The target was 5-formyltetrahydrofolate cyclo-ligase from Thalassospira xiamenensis.

Target sequence: MADNEHQFASPPCFMHEIDPAYFGTVHVQTQQEIDVARWRNAERERLIGLCKSLPRQHQREASRSICLSINLVIGEIQKGPVGFFWPIDGQVNLISLMEEMSLESLEVALPKKRPNQAEVCFYRWNIGDSLFVGEEGAPVYCEGDQVFPQIVLVPITAFDNDRFFLEGKEKVYNKYLRNIDQKPYVIGVGYNFQNIKTIYPQYDDIQLDLVVTESGPVAWE

Starting nanobody, numbered sequentially along the chain: QVQLVESGGGLVQPGGSLRLSCAASGFTVDDYNVGWFRQDPGKEREFVAALPGYLDLTAYADSVKGRFTISRDNAKNTLYLQMNNPKPEDTAVYYCARLTDDFDDSWDDDVVYWGQGTQVTVSS

Structure prediction before any mutation:
């Protein structure tokens, strides 16, 4: 692992001076918000690079540890469909996790993303079900019944000490969570090194309910 | 380094069957996302089927659903495409591929390594 700490974009210089969330009724994009977006993009690229450099064995071992921890956590929450968002950009690979959960009789749901939109619906998946890919632009999907997950697992690019997170630029998780009536329990999954001090939370950011890494549920405070 | 070598192509009658093989070297097919694509002359490559690493989760293009089956033999480090009930529109050069680790986007843009291709021709 290179310890030169990939060059960071400069932290936003004037974040404390202007915060649109304090106005309450009108959101106006500020220079501070633009600076944060630039910083987040640079940090995203740095962490993606680290994720992609991991050996395959490390990735599999982390996924196994995360599976064990999530099974314990979900056992404490009432059973319902568990929704998986697919990993991108070297995020923790949850494919083995969804198989492990299905073998343990947990209901698994997979996302189907509508063409030309980030809108997502979840469909039941069982071991042995095939996935399907439409023509270019259609995402991978399964053909089970539509369900509404009580728990969603989101692979993330970064998380901070207050359970805010970075995801892909399309903000698929954020859009899903802001648009549903009954919010599920949201568990972020990632590697320990994806914990950064702060993502500089903004007006429209959403907190995770829990973060799980290869070391188990992350404890703060 | 990484190599993918297809074999088993040829002429097949509609309603028959054909099995394509892809011998992999430089990586373990069980550890990576692998798949099959096909291409008619002058057209873009088209996704056919994929199999994620170390899982038996399969994905298929709608056009081959129920007719083609992807599988692997980890002992031989080989990927297969069983083509049952082929149609004339299945005529193409078939490519074995190793895909990226991403699984959220279309897999036709996510190929990291290609094989050399094997011709399949379906005629009456």
């Amino acid at each position: 692992m290179a310890d030169n700490e990939h060059q960071f974009a400069s932290p936003p210089c004037f974040m404390h001076e202007i915060d649109p969330a304090y106005f309450g009724t009108v959101h106006v994009q500020t220079q501070q918000e633009i600076d944060v977006a630039r910083w987040r993009n640079a940090e995203r690229e740095r962490l993606i690079g680290l994720c992609k450099s991991l050996p395959r064995q490390h990735q599999r071992e982390a996924s196994r540890s995360i599976c064990l921890s999530i099974n314990l956590v979900i056992g404490e929450i009432q059973k319902g469909p568990v929704g998986f968002f697919w990993p991108i950009d070297g995020q923790v690979n949850l494919i083995s996790l969804m198989e492990e959960m299905s073998l343990e009789s947990l209901e698994v749901a997979l996302p189907k993303k509508r063409p030309n939109q980030a809108e997502v619906c979840f469909y039941r998946w069982n071991i042995g079900d095939s996935l399907f890919v439409g023509e270019e632009g259609a995402p991978v999907y399964c053909e089970g019944d539509q369900v509404f997950p009580q728990i969603v697992l989101v692979p993330i690019t970064a998380f901070d000490n207050d359970r805010f997170f970075l995801e892909g630029k399309e903000k698929v998780y954020n859009k899903y969570l802001r648009n549903i009536d009954q919010k599920p329990y949201v568990i972020g999954v990632g590697y320990n090194f994806q914990n950064i001090k702060t993502i500089y939370p903004q007006y429209d950011d959403i907190q995770l309910d829990l973060v799980v890494t290869e070391s188990g549920p992350v404890a703060w405070e | 380094q990484v190599q993918l070598v297809e074999s088993g192509g040829g002429l097949v009658q509609p309603g028959g069957s054909l099995r394509l093989s892809c011998a992999a070297s430089g990586f373990t097919v069980d550890d990576y996302n692998v798949g099959w694509f096909r291409q008619d002359p002058g057209k873009e490559r088209e996704f056919v089927a994929a199999l994620p690493g170390y899982l038996d989760l399969t994905a298929y293009a709608d056009s081959v659903k129920g007719r083609f089956t992807i599988s692997r033999d980890n002992a031989k480090n080989t990927l297969y495409l069983q083509m049952n009930n082929p149609k004339p529109e299945d005529t193409a050069v078939y490519y074995c591929a190793r895909l990226t680790d991403d699984f959220d986007d279309s897999w036709d843009d996510d190929v990291v390594y290609w094989g050399q291709g094997t011709q399949v021709t379906v005629s009456s």

All structures were modelled, and each gain or loss of binding was assessed by computation rather than measured.

## Mutant 1: Y32G/T58I/D104E

Y32G/T58I/D104E sent computed binding sharply down, and the starting design remained the running best. No reliable pose emerged. Originally, binder Tyr32 (CDR1) lay against target Arg56, and Asp104 (CDR3) grazed the target's Trp86–Ile88 loop. Binder Thr58 (CDR2) hydrogen-bonded to target Ser130 and paired backbones with Leu131. Losing the aromatic ring or the threonine hydroxyl could have mattered, but the swaps could not be separated.

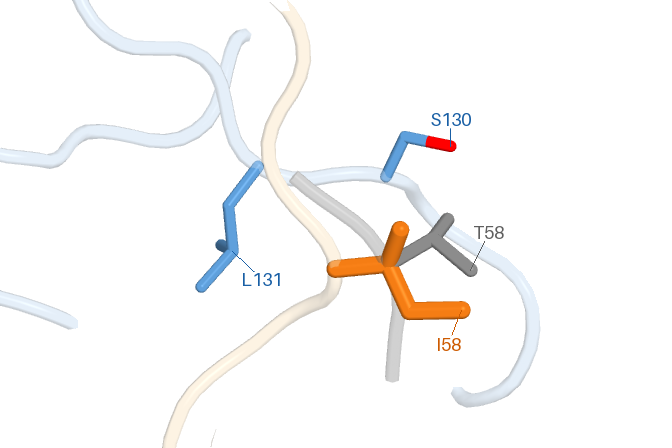
T58I laid onto the earlier pose beside target Ser130 and Leu131, with the old side chain gray, the new one orange and target residues blue. In every panel, a dashed line is a polar contact in that particular model; only those that persist from model to model count as bonds in the text.

## Mutant 2: Y32F/L57I/D105A

Y32F/L57I/D105A was predicted to be beneficial and became the running best. Binder Phe32 only brushed target Arg56. In CDR2, Ile57 kept leucine's contacts with target Trp125 and Leu131 but exchanged Met98 for Ile95. In CDR3, Asp105 had skimmed target Lys113 and Val140, whereas Ala105 rested on Pro139. A small nonpolar group plausibly suited that surface better than a carboxylate, although no swap could be credited alone.

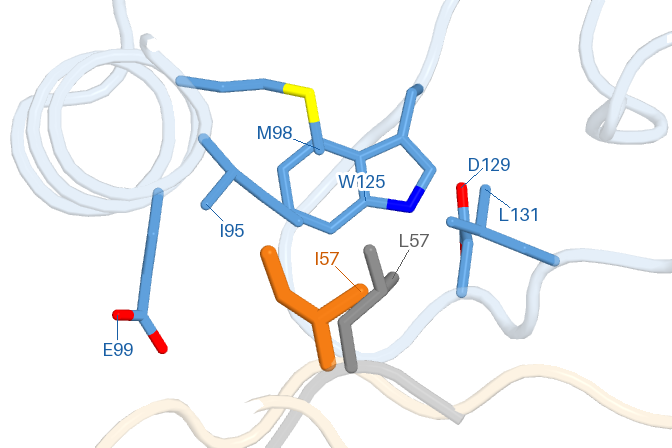
L57I among target Ile95, Met98, Trp125 and Leu131.

## Mutant 3: F32L

With F32L, computed binding went down, so Phe32 was kept. The binder's light touch on target Arg56 disappeared. CDR3 gained contacts with target Pro87 and Val133, while binder Leu55 lost target Ser96 and Ile57 lost Ile95. These distant changes suggested that the ring helped position the loops more than it gripped the target.

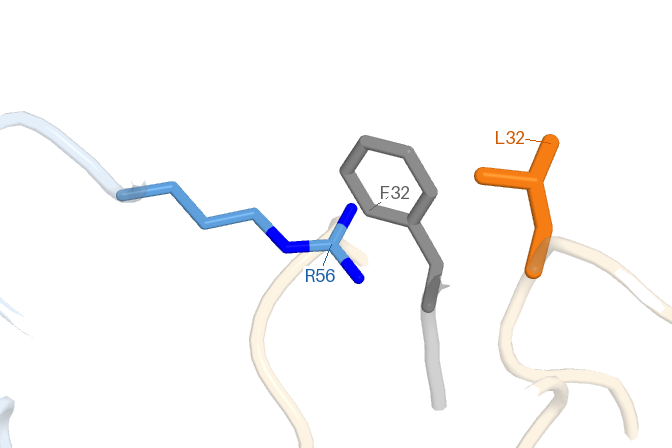
F32L near target Arg56.

## Mutant 4: T58M/F103E/D104V

T58M/F103E/D104V was predicted to be strongly deleterious and was discarded. It gave no dependable pose. In the running best, binder Phe103 (CDR3) sat against target Trp86, Asn93 and Ile95, and Asp104 against Ile88. Glutamate would bring a charge to a largely hydrophobic patch, while Met58 could not reproduce threonine's hydroxyl bond to target Ser130. Either might have contributed, as might Val104.

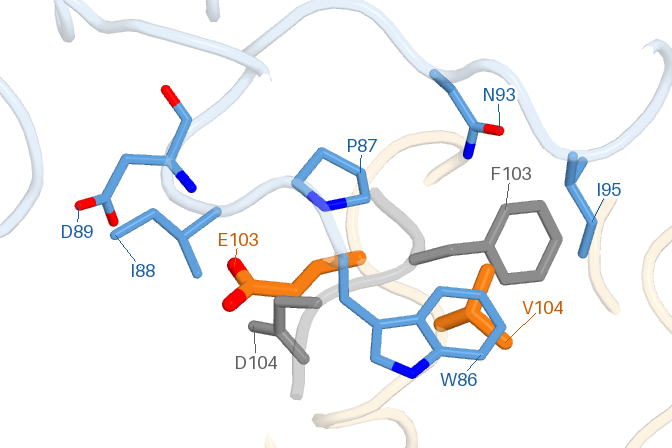
F103E and D104V laid onto the earlier pose, with target Trp86, Ile88, Asn93 and Ile95.

## Mutant 5: T58P

T58P alone lowered computed binding and was not retained. Binder Pro58 preserved the backbone pairing with target Leu131 but lost the hydrogen bond to Ser130. A backbone hydrogen bond between binder Asp56 and target Glu99 also vanished. The result pointed to a role for the hydroxyl, which Ile58 and Met58 likewise lacked, though proline's rigidity may also have strained CDR2.

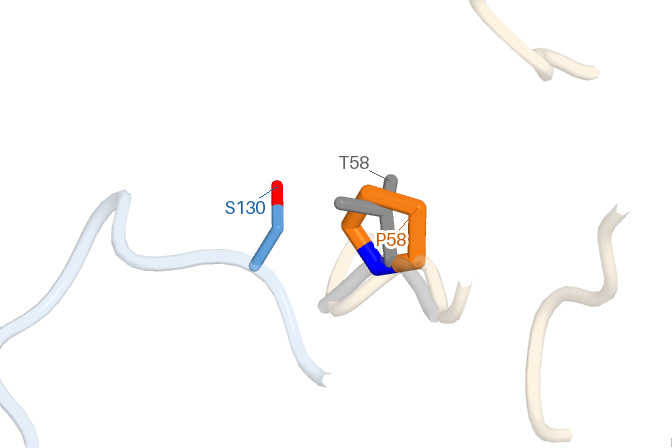
T58P beside target Ser130.

## Mutant 6: F32Y/P52S/W107L

Computed binding fell steeply for F32Y/P52S/W107L, leaving the running best unchanged. The complex could not be modelled with confidence. Beforehand, binder Phe32 had grazed target Arg56, Pro52 (CDR2) had made no stable contact, and Trp107 (CDR3) had leaned on target Val140. Leucine offers less hydrophobic surface than tryptophan, which was one possible but unisolated cause.

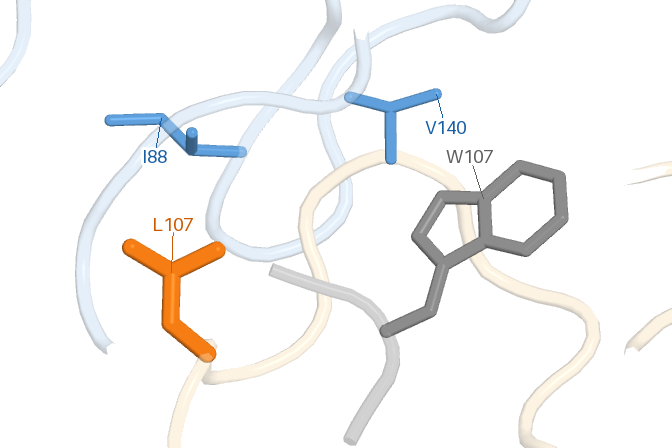
W107L laid onto the earlier pose near target Ile88 and Val140.

## Mutant 7: I57L/F103W/A105V

I57L/F103W/A105V was predicted to be deleterious and was set aside. Binder Leu57 returned from target Ile95 to Met98. Trp103 kept target Trp86 and Ile95 and reached Pro87 and Leu131, but gave up Asn93. Val105 lost alanine's contact with target Pro139. The larger CDR3 side chains may have fitted less well, although the reversion at 57 could equally have been responsible.

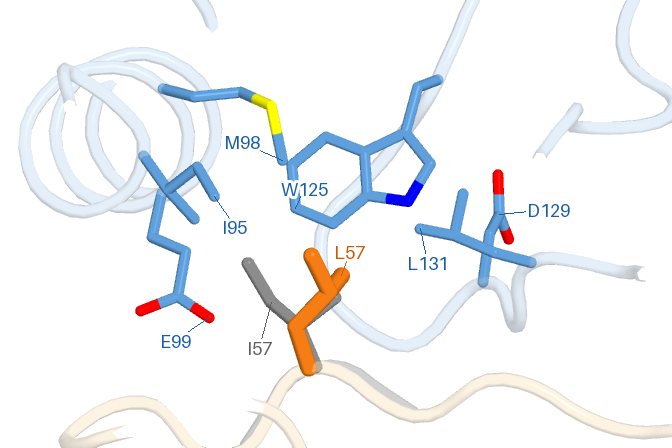
I57L among target Ile95, Met98, Trp125 and Leu131.

## Mutant 8: D101E/F103W/D108S

For D101E/F103W/D108S, computed binding went down, and none of the swaps was kept. Binder Asp101 (CDR3) had formed a salt bridge with target Arg56, and the longer Glu101 reached Arg60 as well. Trp103, however, retained only target Trp86, and Ile57 lost Ile95. Neither residue at binder position 108 engaged the target steadily. The added charge pairing, and a new contact between Trp107 and target Val133, apparently did not offset the lost packing.

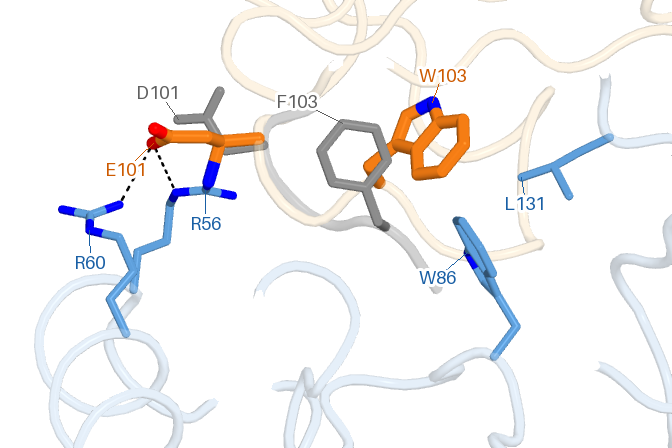
F103W and D101E, with the old binder laid onto the new pose, near target Arg56, Arg60, Trp86 and Leu131.

## Mutant 9: A59S/D101G

A59S/D101G caused a large drop in computed binding and was rejected. No trustworthy pose was found. Binder Ala59 (CDR2) had nestled against target Leu131, a nonpolar neighbor that may not have suited a hydroxyl. Gly101 removed the charge that paired with target Arg56 and could also have loosened CDR3. Their separate effects remained unknown.

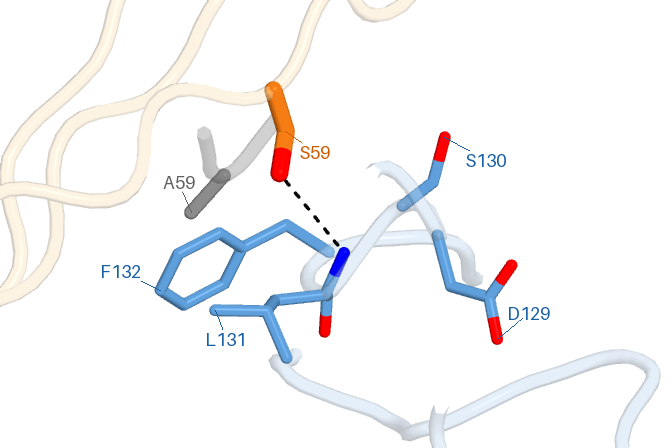
A59S beside target Asp129, Ser130, Leu131 and Phe132.

## Mutant 10: D101E/F103L

The prediction for D101E/F103L was deleterious, so the running best stood. Here binder Glu101 made no lasting contact, showing that its reach to the target arginines was not dependable. Leu103 formed a backbone hydrogen bond with target Asn93 but lost phenylalanine's packing on Trp86, Asn93 and Ile95. Binder Ala105 picked up target Trp86 and Trp107 picked up Leu131, seemingly without compensating.

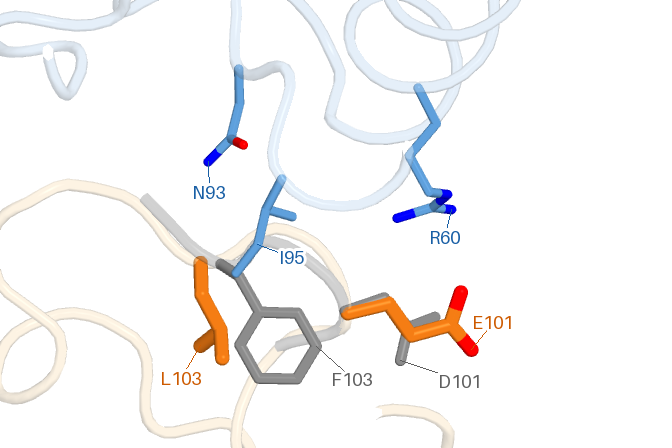
F103L and D101E, with the old binder laid onto the new pose, near target Arg60, Asn93 and Ile95.

## Mutant 11: F32R/D101Y/D102H

F32R/D101Y/D102H drove computed binding far down and was dropped. Its pose was unresolved. Binder Asp101 had paired with target Arg56, while Asp102 (CDR3) had only skirted Asp89 and Gly90. The mutant removed both acids and placed an arginine where Phe32 had grazed target Arg56. Together, these swaps probably spoiled the charge match with that basic helix.

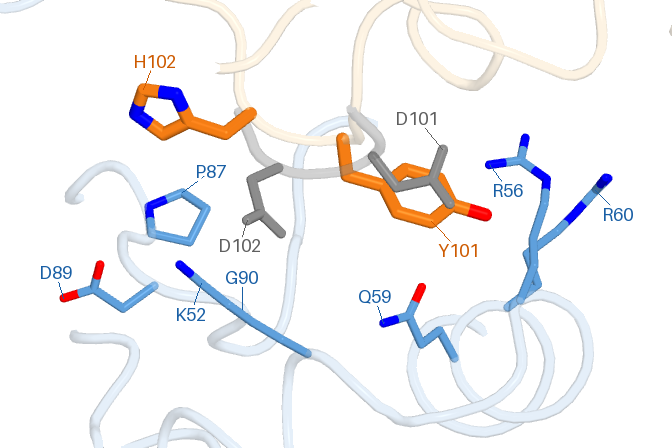
D101Y and D102H laid onto the earlier pose near target Arg56, Arg60, Asp89 and Gly90.

## Mutant 12: I57K/D104S

I57K/D104S was predicted to be highly deleterious and was not carried forward. No convincing complex was obtained. Binder Ile57 had sat among target Ile95, Trp125 and Leu131, where burying a lysine charge would likely be costly. Ser104 also replaced the aspartate that lay against target Ile88, so lysine could not be blamed alone.

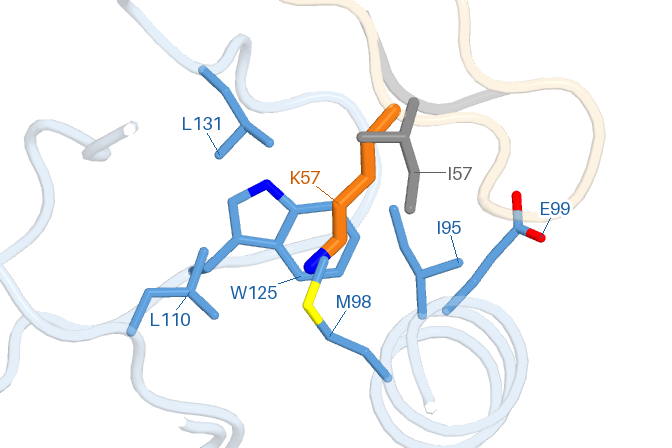
I57K laid onto the earlier pose among target Ile95, Met98, Trp125 and Leu131.

## Mutant 13: S106N

Computed binding went up with S106N, which became the running best. Binder Ser106 (CDR3) had lacked a steady partner. Asn106 lay against target Ile88 and Asp89 and hydrogen-bonded to both the backbone and side chain of Asp89, presumably helped by its longer reach and amide group.

The pose also shifted. Binder Asp102 gained salt bridges with target Arg56 and Arg60, and framework Lys65 gained a hydrogen bond to target Tyr141. Binder Leu55 left target Ile95 and Ser96, and Asp56 lost its bond to Glu99. The benefit may therefore have extended beyond asparagine's own contacts.

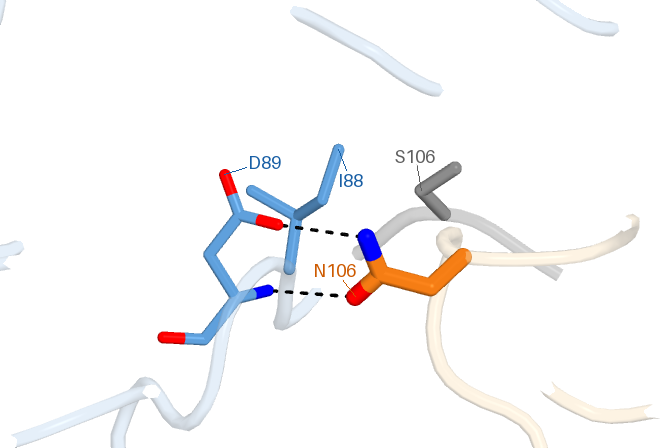
S106N, with the old binder laid onto the new pose, beside target Ile88 and Asp89.

## Mutant 14: F32Y

Restoring tyrosine by F32Y was predicted to be deleterious, and phenylalanine stayed. In the shifted pose, binder Phe32 had no persistent target contact, while Tyr32 just brushed target Arg56. The contacts did not explain the decline.

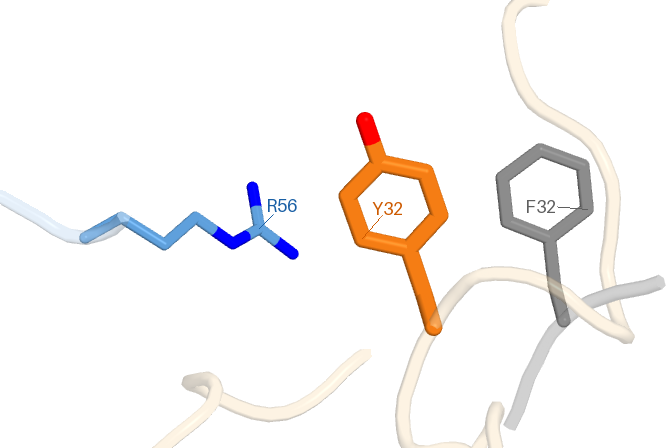
F32Y near target Arg56.

## Mutant 15: D56R/F103L

D56R/F103L reduced computed binding greatly and was discarded. Binder Asp56 (CDR2) had grazed target Glu99, Ile127 and Gly128, and its arginine replacement made a backbone hydrogen bond with Glu99 but no salt bridge. Leu103 kept a backbone bond to target Trp86 and added one to Asn93, but no longer packed against Trp86.

Elsewhere, binder Ala59 gained target Leu131, Asp102 lost its bond to Asn93, and Asn106 lost its packing on Asp89. As in mutant 10, leucine seemed a poor substitute for the ring, though the charge reversal at 56 could have contributed.

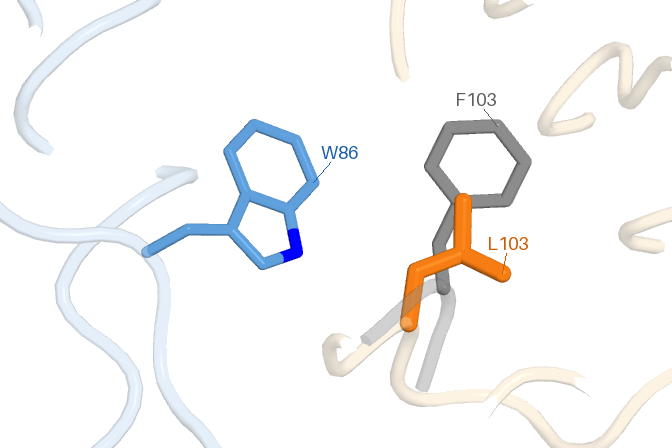
F103L beside target Trp86.

## Mutant 16: P52T/Y54S

P52T/Y54S raised computed binding and became the running best. Neither CDR2 position touched the target consistently before or after the swaps. Nearby, binder Ile57 gained contacts with target Glu99 and Ile127, and Ala59 with Leu131, while Asn106 lost its packing on Asp89. Removing a rigid proline and a bulky ring may have let CDR2 settle more closely, but neither swap was tested alone.

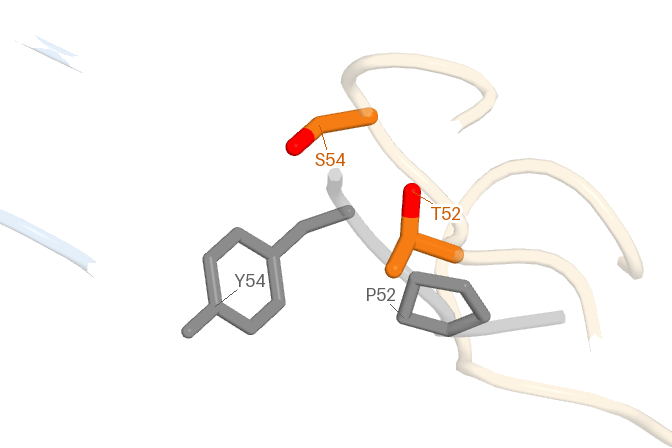
Y54S and P52T, with no target residue close enough to be drawn.

## The resulting design

Mutant 16 was the best overall. It carried Y32F/P52T/Y54S/L57I/D105A/S106N, had a confidently modelled interface, and was predicted to bind far better than the starting nanobody.

Final sequence: QVQLVESGGGLVQPGGSLRLSCAASGFTVDDFNVGWFRQDPGKEREFVAALTGSLDITAYADSVKGRFTISRDNAKNTLYLQMNNPKPEDTAVYYCARLTDDFDANWDDDVVYWGQGTQVTVSS

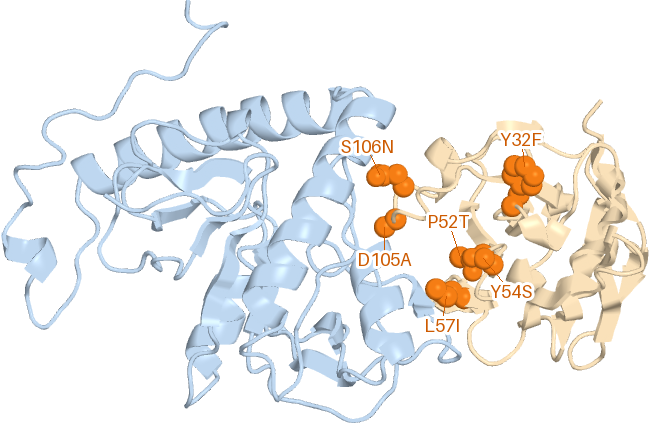
The whole final complex, with the target pale blue, the binder pale orange and side chains that differ from the start as orange spheres.

## What the predictions favored

Along target residues 130–133, the predictions favored backbone pairing through binder Thr58 and Tyr60, with threonine's hydroxyl bonded to Ser130. Nonpolar side chains flanked this pairing: binder Ile57 against target Trp125 and Ile127, Ala59 against Leu131, and Phe47 and Trp107 against Val133. Framework Asp62 and Lys65, never varied, supplied polar contacts to target Tyr141 and Glu143.

At the target's Trp86–Asp89 loop, the favored binder had phenylalanine at 103 against Trp86, a small residue at 105 between Ile88 and Pro139, and asparagine at 106 bonded to Asp89. Target Arg56 and Arg60 called for acids, finally supplied by binder Asp102, with Asp104 and Asp110 also pairing with Arg56. Away from direct contact, Phe32 and the Thr52/Ser54 pair were preferred.

Single swaps argued against proline at binder position 58 and leucine or tyrosine at 32. Combined swaps suggested, less firmly, avoiding charges at the hydrophobic positions 57 and 103, replacing Phe103 with either leucine or tryptophan, and removing the CDR3 acids that faced the target's arginines.